Nanobody substitutions against a nucleotidyltransferase domain

The target is a nucleotidyltransferase domain-containing protein from a Planctomycetota bacterium.

Target sequence: MNERSLRAIARKYRLDAVVLFGSRARGDAKPGSDFDVCVSAPRLRGNEAELAGDLIETLGEDVDLCLLERIGPSLLLSVALEGKLLWGRRDRFDRMRLSALRQWQDSRKYVEAVSAYLDRNAG

Starting nanobody sequence: QVQLVESGGGLVQPGGSLRLSCAASGFTISNRAVSWVRQAPGEGFEWVSSIFPDGTVLDGDSAKGRFTTSRDDAKNTLYLQMSNLQPEDTGVYYCATVSYSKRSGMRFSWGQGTQVTVSS

The two are predicted to dock like this:
């Protein structure tokens, strides 16, 4: 992966952050797996396909692209917990992480998931 | 097969200290975020803290200034050092990790928890 190419892409599209998540961030990806990439792109105007294409060219594999400004709470939590910041300010990324964790704490789906897990393992 | 096993809970007096441990297996603890979460009797779950692969620690409101989260990569173990414990800290403490894949979505793994009781 080329940091200069990522910086150039971030400048071209005025990205605030580029975050890798999923199996490649965890280190358990199989060869040929897509890159799961989430970007903060508040100034992106209809050129998502061009951005994805530039990322594919830089990363060498297909890219599943999402925008931090558009994803729901579950995916945001995954990005916050698994994400590796490839480009952007660390302090802003950490504030995003904190916000995602606080939203998760307030979620009723969390309570339901733990209850189901405990019931299955009570045995 | 990811497993998380919490230990180190017990009965302490107000103002006391405890160190909780979370032994991880089935993954390398430095490769994923691992979190401490707690549940007080009759209440919902509260996020306490998370440690990330890069060593960053983020604390929830209850942990700031009193709890310290760390990990020992050689032992594949997460720690929560709690100090100045109060009755409000009573509850079951769990460690948890999450992974995402497009096919499976977000998947949680939890330990069985360790009981912390703060009482005179």
């Amino acid at each position: 992966m080329n940091e200069r190419s990522l910086r150039a892409i971030a400048r071209k599209y005025r990205l605030d952050a580029v975050v890798l998540f999923g199996s490649r961030a965890r280190g358990d990806a199989k060869p040929g797996s897509d890159f799961d990439v989430c970007v903060s792109a508040p100034r992106l105007r209809g050129n998502e396909a061009e951005l994805a294409g530039d990322l594919i060219e830089t990363l060498g594999e297909d890219v599943d692209l999402c925008l931090l400004e558009r994803i729901g709470p579950s995916l945001l939590l995954s990005v916050a917990l698994e994400g590796k910041l490839l480009w952007g300010r660390r302090d802003r990324f950490d504030r995003m992480r904190l916000s995602a964790l606080r939203q998760w704490q307030d979620s009723r789906k969390y309570v339901e998931a733990v209850s189901a897990y405990l019931d299955r393992n009570a045995g | 097969q990811v497993q998380l096993v919490e230990s180190g809970g017990g009965l302490v007096q107000p103002g006391g200290s405890l160190r909780l441990s979370c032994a991880a297996s089935g993954f390398t603890i430095s490769n994923r975020a691992v979190s401490w979460v707690r549940q007080a009797p009759g209440e919902g779950f509260e996020w306490v803290s998370s440690i990330f692969p890069d060593g960053t620690v983020l604390d929830g409101d209850s942990a700031k200034g009193r709890f310290t989260t760390s990990r020992d990569d050689a032992k594949n173990t997460l720690y929560l050092q709690m100090s100045n414990l109060q009755p409000e800290d009573t509850g079951v403490y769990y460690c948890a990790t999450v992974s995402y894949s497009k096919r499976s979505g977000m998947r949680f793994s939890w330990g069985q928890g360790t009981q912390v009781t703060v009482s005179s």

Every structure and binding outcome here is a computed prediction, with no experimental measurement behind it.

Problem: The starting nanobody is the first working design. F52E replaces its CDR2 phenylalanine, which rests on target L81 and R97. Which word fits the mutant's predicted binding, stronger or weaker?

Solution: Much weaker, and the substitution is dropped. No reliable pose emerges, but a charged carboxylate is probably a poor replacement for a ring lying against leucine.

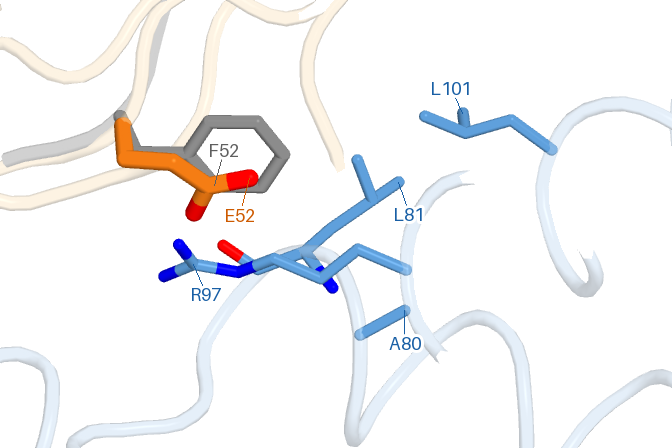
F52E is overlaid on the earlier pose near target L81 and R97, with the old side chain gray, the new one orange and target residues blue. The close-ups each come from a single predicted structure, whose polar contacts are dashed; the text goes by what most predictions agree on, which may be fewer bonds.

Problem: A33Y enlarges a CDR1 alanine that touches target L81. Does predicted binding get worse or better?

Solution: Worse, most likely, so alanine stays. The mutant cannot be placed with confidence; there may be too little room for tyrosine.

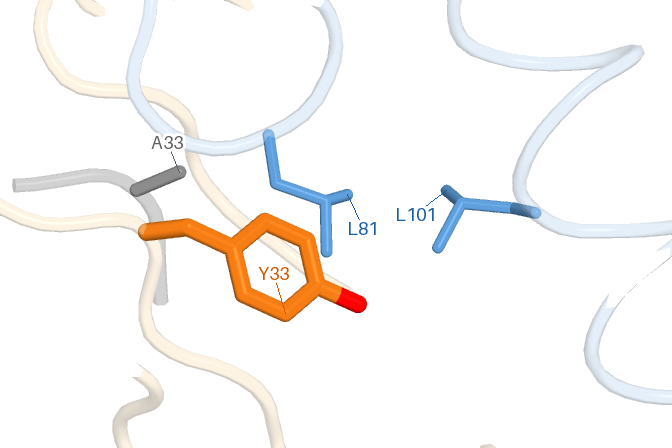
A33Y is shown with target L81 and L101.

Problem: F108I replaces a CDR3 ring that lies against target W104. Is the mutant predicted to bind more strongly or more weakly than the working design?

Solution: Much more strongly, and it becomes the working design. The isoleucine only grazes target V111. Binder Y100 gains contact with target D36 and binder W110 with target W104, while binder D54 loses its salt bridge to target R97. The smaller residue may let its neighbors settle differently, though these contacts hardly explain so large a gain.

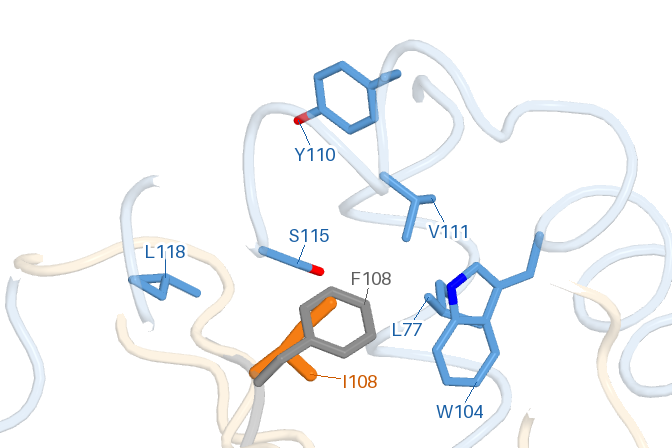
F108I is shown with target L77, W104, Y110 and V111.

Problem: F52L changes the binder's ring on target L81 and R97, and R107K changes a CDR3 residue with no steady target contact. If these were the only differences from the working design, would predicted binding remain the same?

Solution: No, it would fall sharply, and neither is kept. No dependable pose remains. Losing the flat aromatic surface is the likelier cause, but the two effects are not separated.

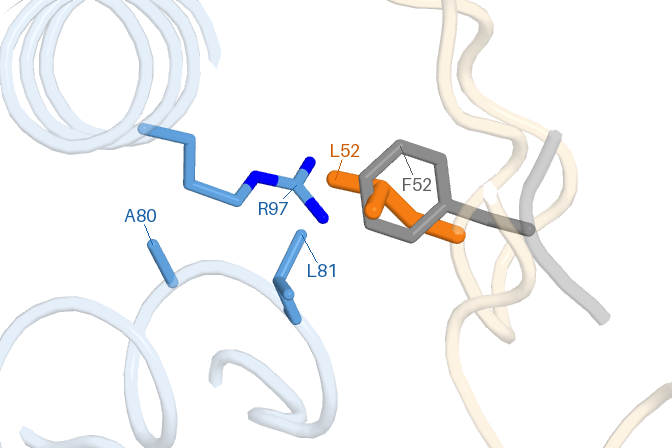
F52L is shown with target A80, L81 and R97.

Problem: A33Y again replaces the alanine beside target L81, now in the nanobody carrying I108. Pick the word for its predicted binding: stronger or weaker?

Solution: Weaker, this time by a wide margin, so alanine remains. The pose is again uncertain. A loss in both backgrounds supports the inference that this spot is cramped.

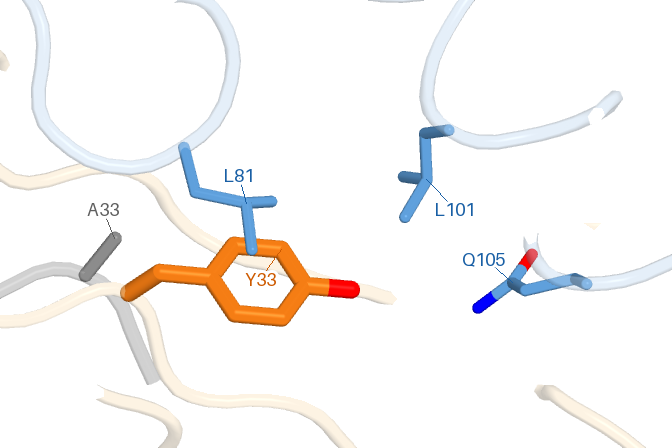
A33Y is shown with target L81, L101 and Q105.

Problem: Y100N replaces a CDR3 tyrosine that contacts target F21, D36, L75 and S78 and makes backbone hydrogen bonds to target R26 and E82. R107M accompanies it, at a position with no lasting contact. Is binding expected to get worse or better?

Solution: Far worse, most likely, and both are discarded. The complex has no trustworthy arrangement. Small, polar asparagine probably cannot fill the ring's place, although R107M may contribute.

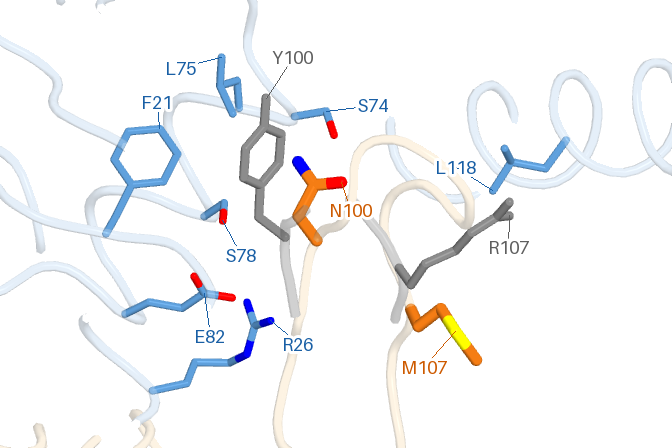
Y100N and R107M are shown with target F21, R26, L75, S78 and E82.

Problem: P53H and T56L alter CDR2, where the proline has no steady partner and the threonine brushes target R90. S99E alters a CDR3 serine touching target R26. Is this mutant a stronger or weaker predicted binder than the working design?

Solution: Stronger, and all three are carried forward. Binder H53 hydrogen-bonds to the backbone of target G83 and leans on target K84, while binder L56 meets target D94. Binder E99 still touches target R26 but approaches the like-charged target D28.

Elsewhere, binder D54 regains its bridge to target R97 while nearing the acidic target D94, and binder M106 and W110 lose target S74 and W104, respectively. The broader CDR2 contact plausibly outweighs the repulsions, but no single substitution can take the credit.

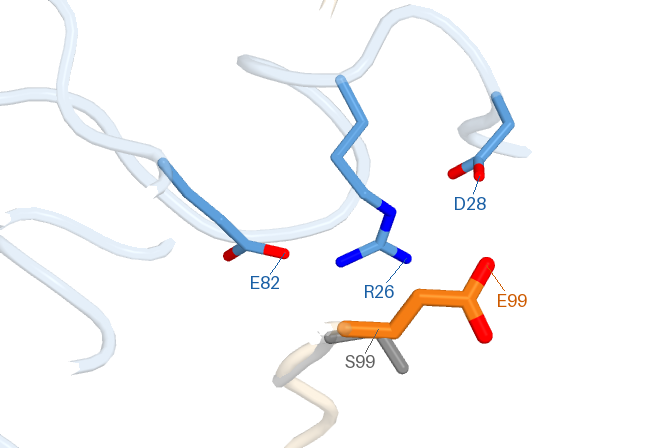
S99E is shown with target R26, D28 and E82.

Problem: V98P changes a CDR3 valine on target L81, and I108F restores the ring where isoleucine now has no steady contact. With only these differences, would predicted binding remain the same?

Solution: No, it would decrease, so the pair is dropped. Both new residues touch target L81, and the phenylalanine also reaches target W104. Binder L58 gains target L101, while binder W47 loses target L98. Proline may strain the loop's backbone, though this mutant alone cannot assign blame.

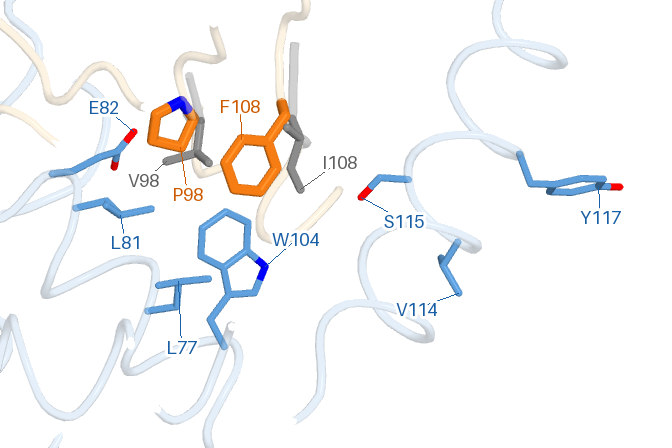
V98P and I108F are shown with target L77, L81, E82 and W104.

Problem: F52W enlarges the ring on target L81, R97 and L101, and L56Y replaces the leucine on target D94. Y100M removes the ring among target F21, D36, L75 and S78. Which describes the predicted binding, stronger or weaker?

Solution: Much weaker, and none is retained. Without a credible pose the cause stays open, but binder positions 52 and 100 both featured in earlier steep losses, suggesting that they need a close shape match.

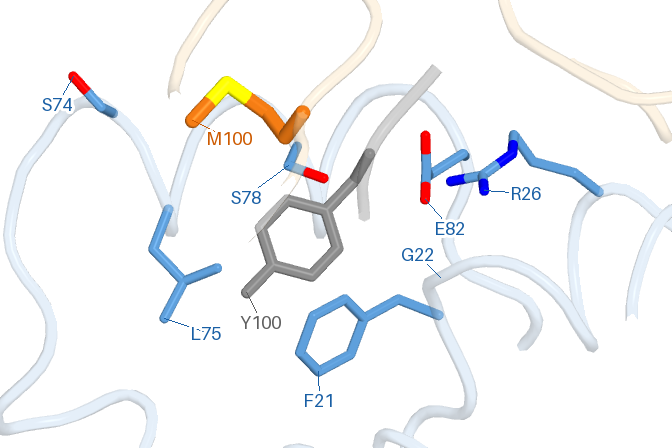
Y100M is shown with target F21, R26, L75, S78 and E82.

Problem: I108F now comes alone, replacing the binder isoleucine that lacks a steady partner. Does modelled binding get worse or better?

Solution: Most likely neither, and isoleucine stays. The ring contacts target W104 and A113, and binder M106 regains target S74. This points to V98P, alone or in combination, as the liability in the earlier pair. It also suggests that isoleucine's advantage over phenylalanine depends on the surrounding sequence.

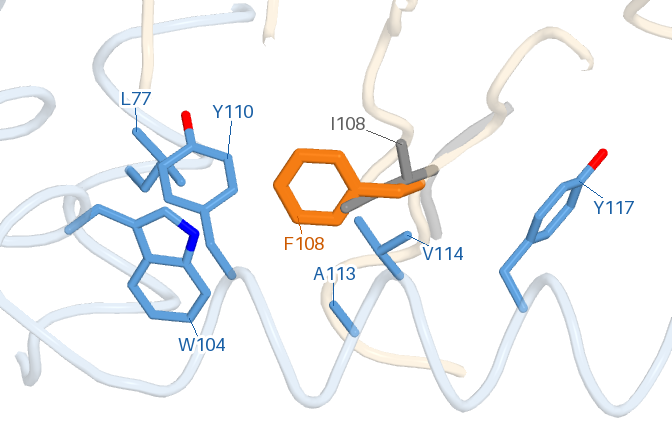
I108F is shown with target W104, Y110 and A113.

Problem: I108E puts a charge at that same loosely engaged binder position. Is the mutant expected to be a stronger or weaker binder than the working design?

Solution: Neither; it is about on par and is not adopted. The glutamate touches and hydrogen-bonds to target W104 and forms a salt bridge with target R108. The cost of stripping water from the charge may cancel those gains.

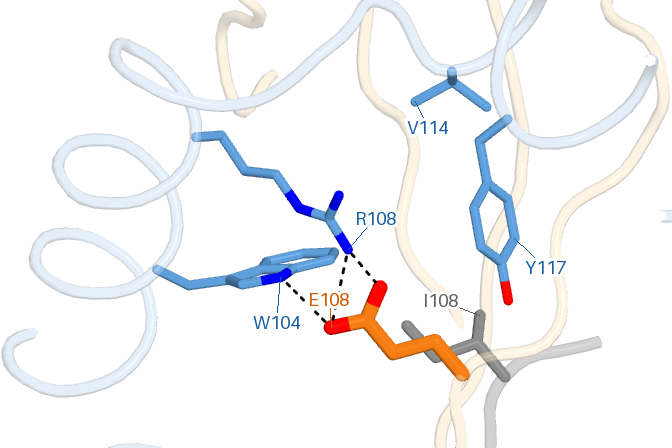
I108E is shown with target W104 and R108.

Problem: H53Y replaces the histidine that contacts target K84 and the backbone of target G83. M106S shortens a CDR3 methionine lying on target L77. If nothing else differed, would predicted binding remain the same?

Solution: No, it would increase, and both join the working design. Binder Y53 keeps target K84 and hydrogen-bonds to the backbone of target L85. Binder S106 hydrogen-bonds to target S78 and the backbone of target S74. Binder W110 recovers target W104, while binder R32 loses a salt bridge to target D28. Well-placed hydrogen bonds probably help, though either substitution could dominate.

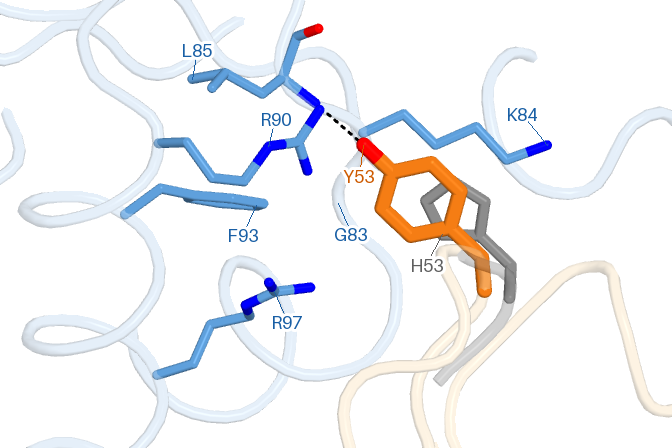
H53Y is shown with target G83, K84 and L85.

Problem: L58Y enlarges a CDR2 leucine that sits against target R97 and L98. Choose the word for the predicted binding: stronger or weaker?

Solution: Weaker, so leucine stays. Tyrosine keeps both partners, adds target L101 and hydrogen-bonds to the backbone of target D94. However, binder W47 loses target L98 and binder W110 loses target W104. The added bulk may gain local contact at the expense of framework packing.

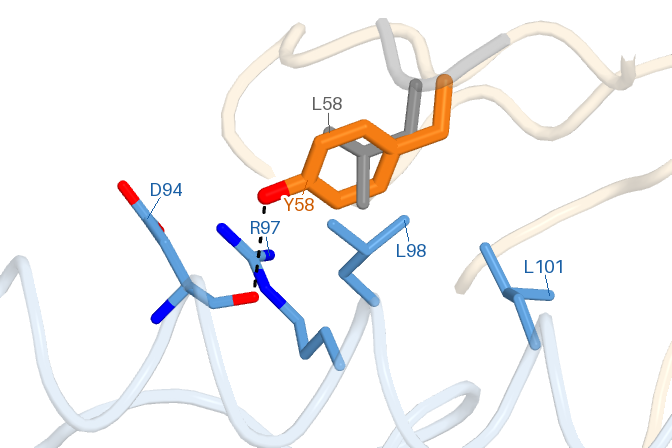
L58Y is shown with target D94, R97, L98 and L101.

Problem: V98L lengthens the binder valine on target L81. Would you expect binding to get worse or better?

Solution: Most likely neither, by prediction, and valine is retained. Leucine touches target L77, S78, L81 and E82, but binder S106 loses its hydrogen bond to the backbone of target S74. The gain and loss may offset each other.

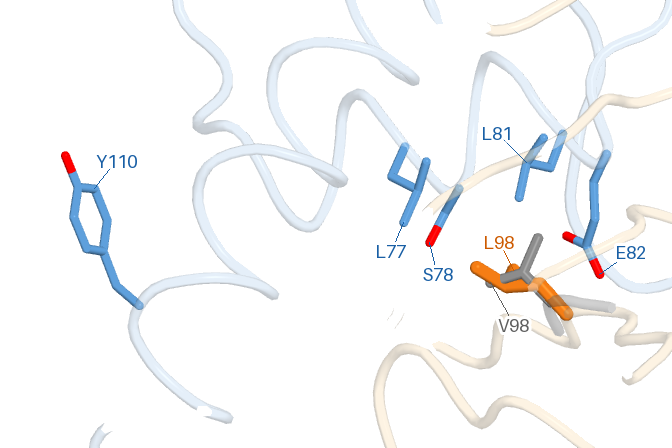
V98L is shown with target L77, S78, L81 and E82.

Problem: S50Y enlarges a CDR2 serine that just reaches target L101, and L56I reshapes the leucine on target D94. Is the mutant a stronger or weaker predicted binder than the working design?

Solution: Far weaker, and both are rejected. Tyrosine presses on target L81 and L101, isoleucine only skims target R97, and the nanobody shifts. Binder N31 gains hydrogen bonds to target K84 and the backbone of target R26. However, binder V37 loses target W104, and binder W47 loses target L98 and its backbone hydrogen bond to target Q105. The tyrosine may wedge the framework away, although its effect is not isolated.

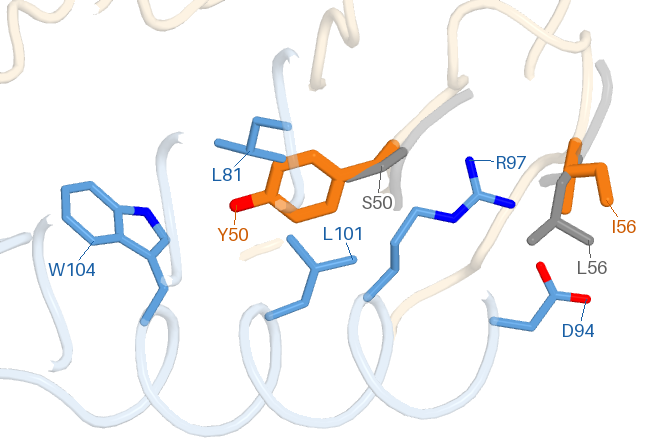
S50Y and L56I are shown with target L81, D94, R97 and L101.

The best design overall carries P53Y, T56L, S99E, M106S and F108I. It has a confidently modelled interface and is predicted to bind far better than the starting nanobody.

Final sequence: QVQLVESGGGLVQPGGSLRLSCAASGFTISNRAVSWVRQAPGEGFEWVSSIFYDGLVLDGDSAKGRFTTSRDDAKNTLYLQMSNLQPEDTGVYYCATVEYSKRSGSRISWGQGTQVTVSS

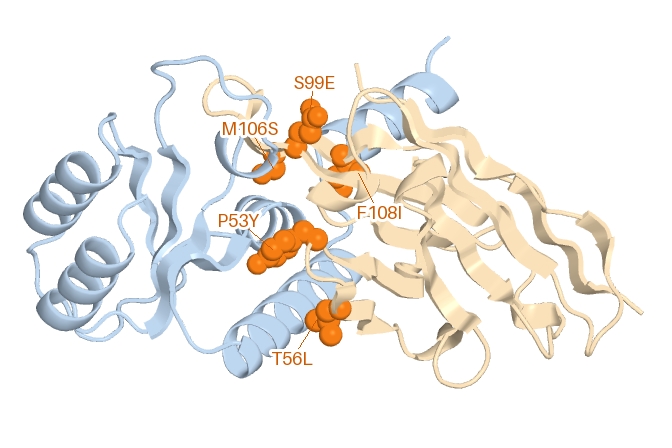
The final complex shows the target in pale blue and the binder in pale orange, with side chains that differ from the start as orange spheres.

The predictions favor a binder that keeps two aromatic anchors: F52 against target L81, R97 and L101, and Y100 among target F21, D36, L75 and S78. Nonpolar framework residues V37, W47 and W110 cover target W104, while binder D54, D61 and K102 supply salt bridges, though none of these six is varied. As groups, the favored substitutions provide hydrogen-bonding side chains at binder positions 53 and 106, leucine at 56 and glutamate at 99. Isoleucine suits binder position 108, which becomes more tolerant in a later background.

The predictions also favor a small residue at binder position 33 and valine or leucine at 98. They weigh against replacing either anchor, against tyrosine at 33 or 58, and probably against tyrosine at 50 or proline at 98, even where the mutant gains new contacts.